Changing a nanobody's interface with a Lasallia pustulata protein

The target is an NB-ARC and TPR domain protein from Lasallia pustulata.

Target sequence, possibly a single domain: MAEAEAMYRRALEGSEKAWGPEHTSTLDTVDNLGNLYNNQGKMAEAEAMYRRALEGYEKAWGPEHTSTLDTINKLGVLYADQGKMAEAEAMYRRALEGYEKAWGPR

Starting nanobody, numbered sequentially rather than by an antibody scheme: EVKLVESGGGLVQPGGSLRLSCAASGRTLSLVLVGWYRQTPGKQRDLVAGIYVLDRPFYGDSVKGRFTISRDNTKNTVYLQMNSLKPEDTAVYYCAATRGFSPDPGDLAYWGQGTQVTVSS

Computed backbone of the complex, before any changes:
């Protein structure tokens, strides 16, 4: 866990230097760091990372792109893990509606 | 951190019914998709049915109308009711889950060990 965090932080620094803080490759690393914080139970840090990734993906690709919808879903998952079920439901509903619009129901 | 255990497989005659269960344990409240997949020898795992959070089910074409997926959140268990079984339904059935929303087998994070369903001729 600590070794993985150090690796992702180095990758984030490298991506920010190479591409800037809002480039989608940088945002992929931000997302991964959010996943790590979530797995460690560091909910506030995870939320900060996911919100940064969401904002960037919305700007880069729009509100219904797969990366945007996946990040909305991860916020829902984070809220569900905290027992914040109303917030989780709002996020899940948004993600599922976008998914159904983009790929249709199966 | 999530464990899935299937049960309910077995031998059944054509036209018969079986009910599979997938019991989940661990950090389960945030599982977005739980699904059933099946595999015959030499083939890839194929989607049978899935259920998203907010009780949104979906089905593969070959089972629609015959199989029903459902969830009991109080028991952290997903069920697959299989009716009108055919020899072609013979396979190992796997429960799988993810915190993402892609149902593609390659995108699933958690898998059960599988339960055999055999529809005898």

All structures and outcomes here are computed predictions, not measurements.

The first trial is Tyr52→Val/Gly100→Ser. In the binder, Tyr52 of CDR2 rests against target Leu96, and Gly100 of CDR3 grazes target Asn73. Predicted binding goes down, so the starting design remains the incumbent, the best so far. The variant has no reliable pose, which leaves the cause open, though valine may be too short to replace the ring.

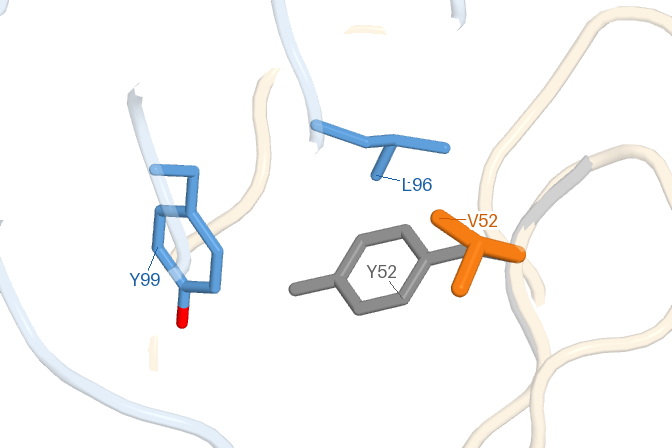
Tyr52→Val laid onto the earlier pose near target Leu96 and Tyr99, with the old side chain gray, the new one orange and target residues blue. Throughout, dashed lines are the polar contacts of just the one model drawn; the description keeps to bonds found in a majority of the models.

Next comes Arg56→Lys/Pro103→Arg. Arg56 forms a salt bridge with target Glu100, while Pro103 brushes target Arg106. The variant is predicted to bind much more strongly than the incumbent and replaces it. Lys56 trades the bridge for packing against target Leu96, and Arg103 just reaches target Trp103. These modest contacts do not explain so large a gain.

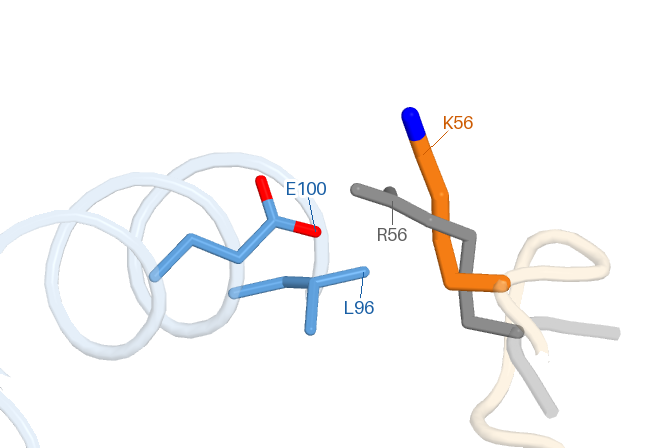
Arg56→Lys beside target Leu96 and Glu100.

Ser30→Asn/Tyr52→Phe alters two hydroxyl-bearing residues. Ser30, in CDR1, lies against target Val77 and hydrogen-bonds to Asp81; Tyr52 now contacts target Leu96 and Trp103. The pair makes the modelled binder stick less tightly. Phe52 keeps both contacts and binder Phe101 gains target Tyr92, but Asn30 loses the hydrogen bond, a plausible cost of its longer side chain.

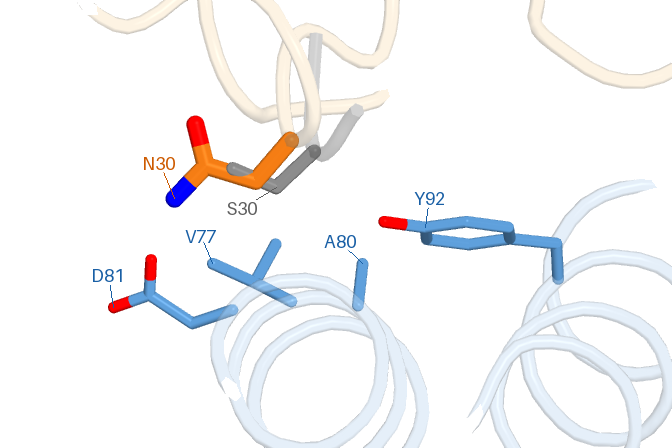
Ser30→Asn among target Val77, Ala80, Asp81 and Tyr92.

Tyr52→Phe/Pro57→Ile/Gly100→Arg changes the same tyrosine, along with a proline that has no stable target contact and the glycine near target Asn73. Predicted binding goes up, and all three changes carry forward. Phe52 and Ile57 make no lasting contact, and Arg100 only skims Asn73. Elsewhere, binder Ser30 gains a backbone hydrogen bond to target Tyr92, while binder Phe101 gains one to Asn73 and packs against Tyr92. The changes may together reseat the loops.

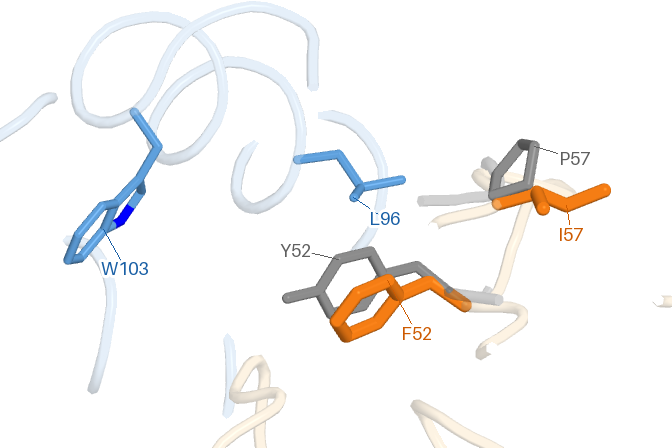
Tyr52→Phe and Pro57→Ile with target Leu96 and Trp103.

Phe58→Leu/Phe101→Arg removes two rings. Phe58 has no steady partner, whereas Phe101 nestles among target Asn73, Tyr92, Ala95, Leu96 and Tyr99. The variant is predicted to bind far less strongly than the incumbent. It cannot be placed with confidence, but burying a charge in this largely nonpolar patch would probably be costly.

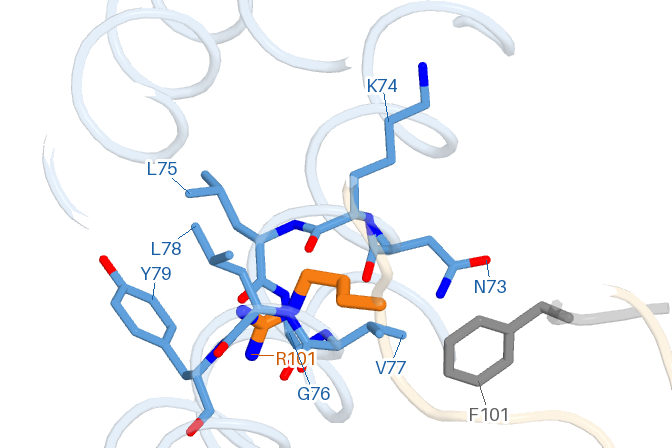
Phe101→Arg laid onto the earlier pose, beside target residues Asn73 through Tyr79.

In Leu54→Met/Phe58→Tyr, the leucine starts against target Glu89, Arg93 and Leu96, with Phe58 still unengaged. The modelled binder sticks about as tightly as before, and the incumbent stays. Tyr58 hydrogen-bonds to target Glu100 and meets Trp103, while Met54 loses Arg93. Gain and loss may cancel.

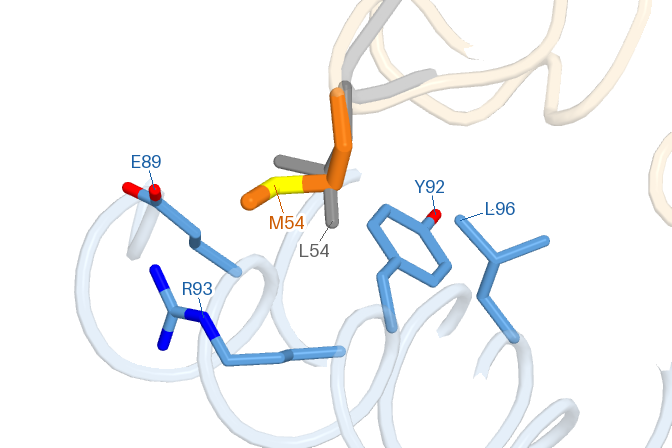
Leu54→Met among target Glu89, Tyr92, Arg93 and Leu96.

Lys56→Arg/Ala109→Asp restores the original residue at 56. By now Lys56 both touches target Leu96 and bridges to Glu100; Ala109, in CDR3, has no steady target contact. Computed binding goes up, making this the incumbent. Arg56 keeps the same partners and Asp109 finds none. Arginine's broad guanidinium group may pair better with glutamate, but neither change is tested alone.

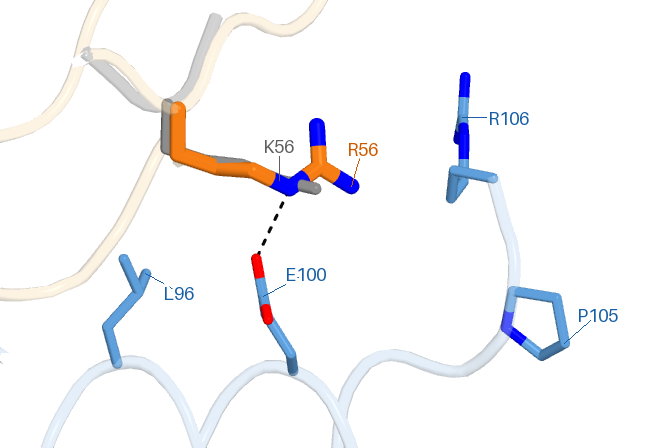
Lys56→Arg with target Leu96, Glu100, Pro105 and Arg106.

Leu54→Ile/Tyr59→Arg changes a leucine now resting on target Tyr92 and Arg93, and a tyrosine with no regular partner. The variant is expected to bind less strongly than the incumbent. Ile54 exchanges Tyr92 for target Leu96, and binder Phe58 loses its hold on target Trp103. Branching nearer the backbone may shift CDR2. New packing of binder Phe52 against Leu96, and of binder Arg103 against Trp103, apparently fails to compensate.

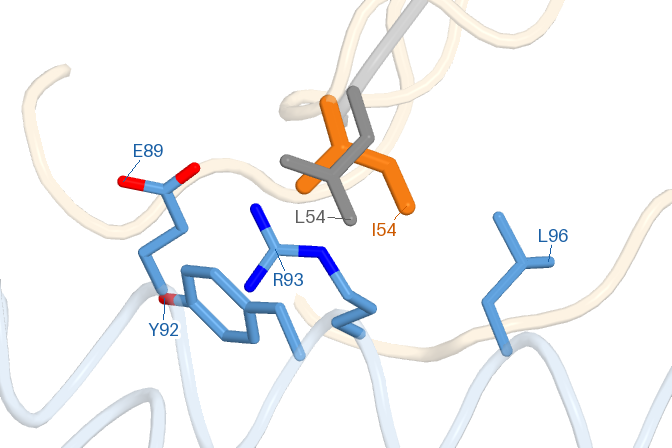
Leu54→Ile among target Glu89, Tyr92, Arg93 and Leu96.

Ser30→Lys/Arg99→Thr changes two neighbors of target Val77. Ser30 also hydrogen-bonds to target Asp81 and Tyr92, and Arg99 makes a backbone hydrogen bond to target Asn73. The pair loosens the predicted grip. Thr99 keeps the backbone bond but leaves Val77, Lys30 only grazes Val77 and Asp81, and binder Arg27 stops packing against Asp81. Fit seems to matter more here than lysine's complementary charge.

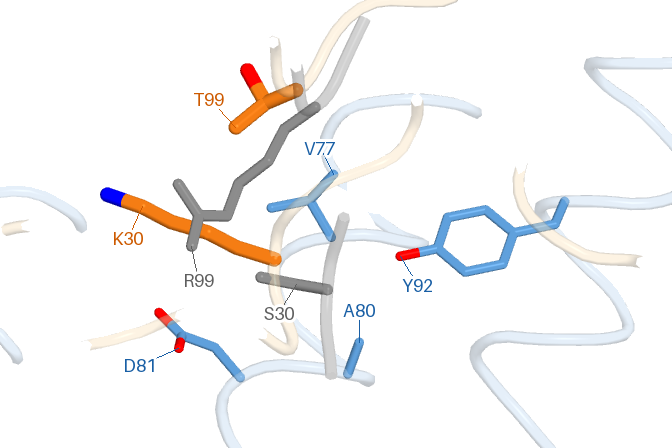
Ser30→Lys and Arg99→Thr with target Val77, Ala80, Asp81 and Tyr92.

In Leu33→Ala/Val53→Pro, Leu33 has no stable target contact, while Val53 leans on target Tyr92. Predicted binding falls sharply, and no dependable pose emerges. Proline may distort the CDR2 backbone, and alanine may weaken the nanobody's own packing.

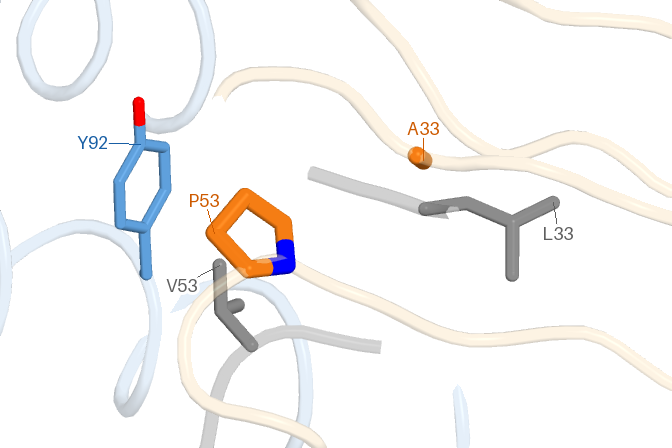
Val53→Pro and Leu33→Ala with target Tyr92.

Leu54→Phe/Arg100→Asp enlarges the residue against target Tyr92 and Arg93 and reverses the charge near target Asn73. The variant is predicted to bind much less strongly than the incumbent. Its placement is uncertain, so crowding by the ring and an unfavorable negative charge both remain possible causes.

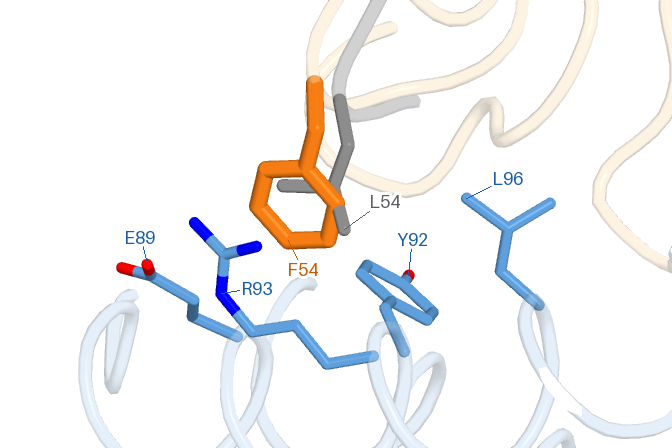
Leu54→Phe among target Glu89, Tyr92, Arg93 and Leu96.

Arg56→His/Phe101→Leu changes the arginine bridging to target Glu100 and the ring whose pocket now includes target Trp103. The modelled binder sticks less tightly. His56 keeps target Leu96 but offers Glu100 only a hydrogen bond, and Leu101 loses target Tyr92, Leu96 and Trp103. Binder Phe52 moves from Trp103 to Leu96, binder Phe58 also leaves Trp103, and binder Ser30 loses its bond to Tyr92. Leucine probably underfills the pocket, though the missing salt bridge may matter too.

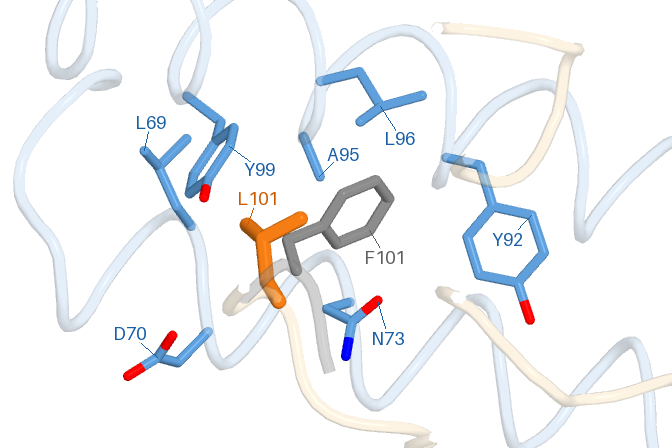
Phe101→Leu among target Asn73, Tyr92, Ala95, Leu96 and Tyr99.

Ser30→Gly/Phe52→Ile changes the serine bonded to target Asp81 and a ring that the incumbent rests on target Trp103. Computed binding drops steeply, with no trustworthy pose. Glycine has no hydroxyl and isoleucine no aromatic face, and either absence could contribute.

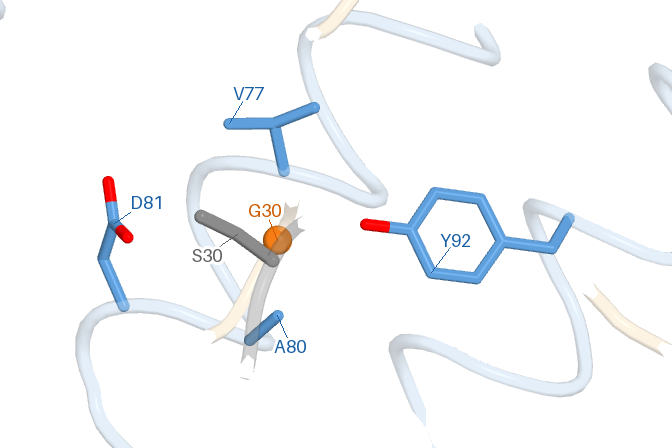
Ser30→Gly among target Val77, Ala80, Asp81 and Tyr92.

Leu33→Ala/Arg56→Ile pairs the noncontacting leucine with the arginine that meets target Leu96 and Glu100. The variant is expected to bind far less strongly than the incumbent. Ile56 retains Leu96 but cannot form a salt bridge, and binder Ser30 loses its bond to target Tyr92. Ala33 makes no steady contact, yet both variants carrying it fare badly, so it may share the blame.

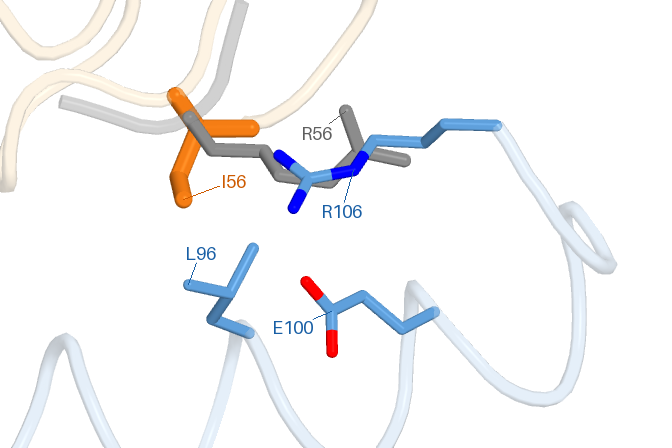
Arg56→Ile with target Leu96, Glu100 and Arg106.

Phe52→Gly/Phe58→Trp changes two rings lying against target Trp103, the latter also against target Arg106. The pair weakens the predicted hold. Gly52 has no lasting contact and Trp58 merely brushes Arg106, although binder Arg103 settles against Trp103. A larger ring at one position apparently cannot replace packing from two.

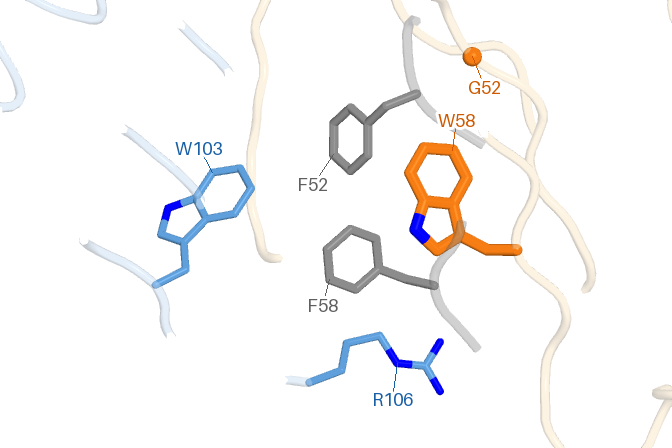
Phe58→Trp and Phe52→Gly with target Trp103 and Arg106.

Ser30→Lys/Arg99→His returns to the residues that touch target Val77 and bond to Asp81 and Asn73, respectively. Predicted binding goes far down, and the pose is unresolved. Since Lys30 costs less alongside Thr99, histidine seems the poorer fit at 99 in this setting, perhaps because of its rigid ring.

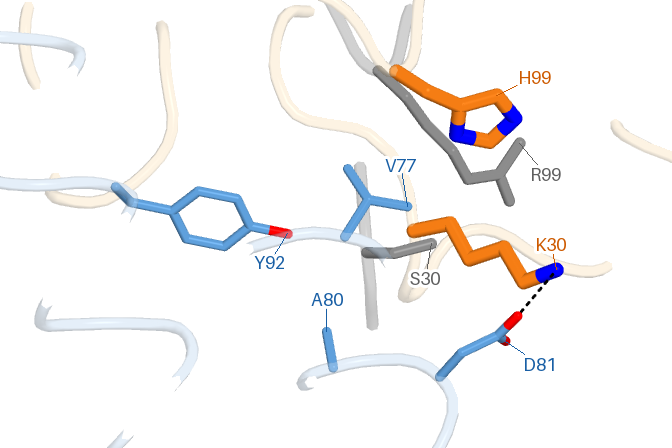
Ser30→Lys and Arg99→His with target Val77, Ala80, Asp81 and Tyr92.

In Leu29→Lys/Arg100→Gln, Leu29 lightly touches target Ala80 and Met85, as Arg100 does target Asn73. The variant is predicted to bind about as strongly as the incumbent, which is retained. The same faint contacts persist, suggesting that both positions lie at the rim, where flexible polar side chains can face water.

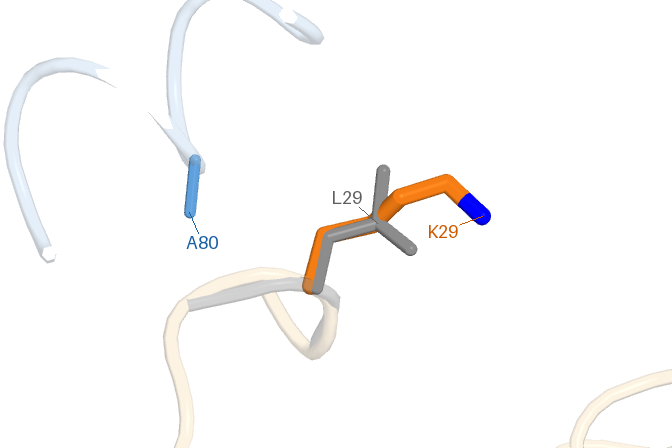
Leu29→Lys beside target Ala80.

Leu29→Lys/Ser30→Asn/Leu54→Thr changes that rim leucine, the serine bonded to target Asp81 and Tyr92, and the leucine against target Tyr92 and Arg93. The modelled binder sticks much less tightly. Lys29 stays peripheral, Asn30 keeps the bond to Asp81 but not to Tyr92, and Thr54 loses Arg93. Packing of binder Arg27 against Asp81 and binder Phe58 against target Trp103 also disappears, though binder Phe52 gains target Leu96. Because Lys29 is tolerated in the previous trial, the other two changes are the likelier causes.

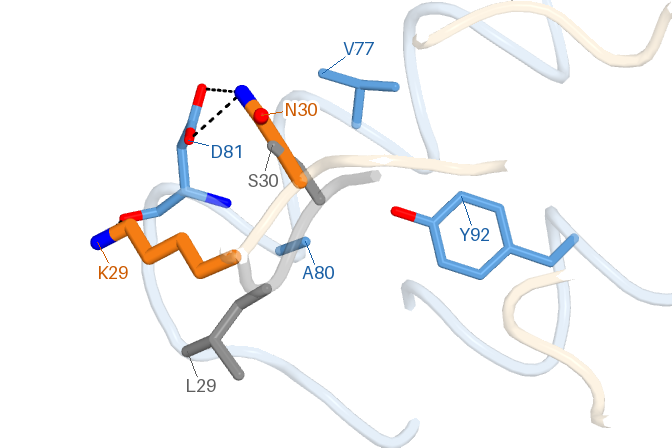
Ser30→Asn and Leu29→Lys with target Val77, Ala80, Asp81 and Tyr92.

The best design overall carries Tyr52→Phe/Pro57→Ile/Gly100→Arg/Pro103→Arg/Ala109→Asp. It is predicted to bind far better than the start, with moderate confidence in its interface.

Final sequence: EVKLVESGGGLVQPGGSLRLSCAASGRTLSLVLVGWYRQTPGKQRDLVAGIFVLDRIFYGDSVKGRFTISRDNTKNTVYLQMNSLKPEDTAVYYCAATRRFSRDPGDLDYWGQGTQVTVSS

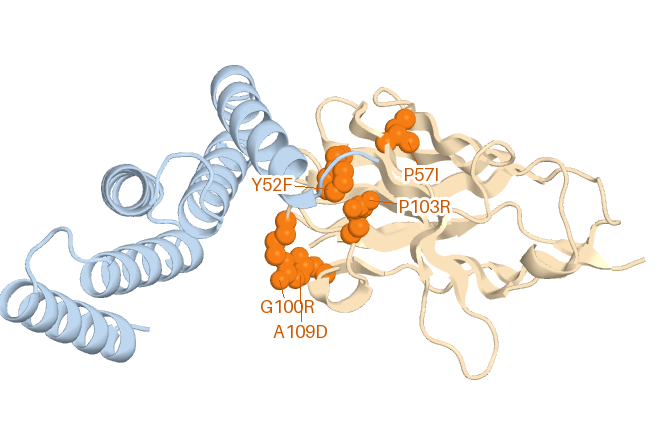
The final complex, with the target pale blue, the binder pale orange and side chains that differ from the start as orange spheres.

The predictions favor a binder that covers the target's nonpolar helical surface with rings and aliphatic side chains. Phe101 fills the pocket around target Tyr92, Leu96 and Tyr99, while Phe52 and Phe58 meet target Trp103. Binder Val32, Val53 and Leu54 cover target Tyr92.

Around this core, they favor a small hydrogen-bonding serine at 30, Arg99 against target Val77 and Asn73, and salt bridges from binder Arg27, Arg56 and Asp61 to target Asp81, Glu100 and Arg106, respectively. The gains come from grouped changes, mostly at positions with little direct contact. With the caution that no change is tested singly, the predictions argue against replacing Ser30 or Phe101, losing the ring at 52 or the positive charge at 56, shortening Leu33, or placing proline at 53 or an aromatic or β-branched residue at 54.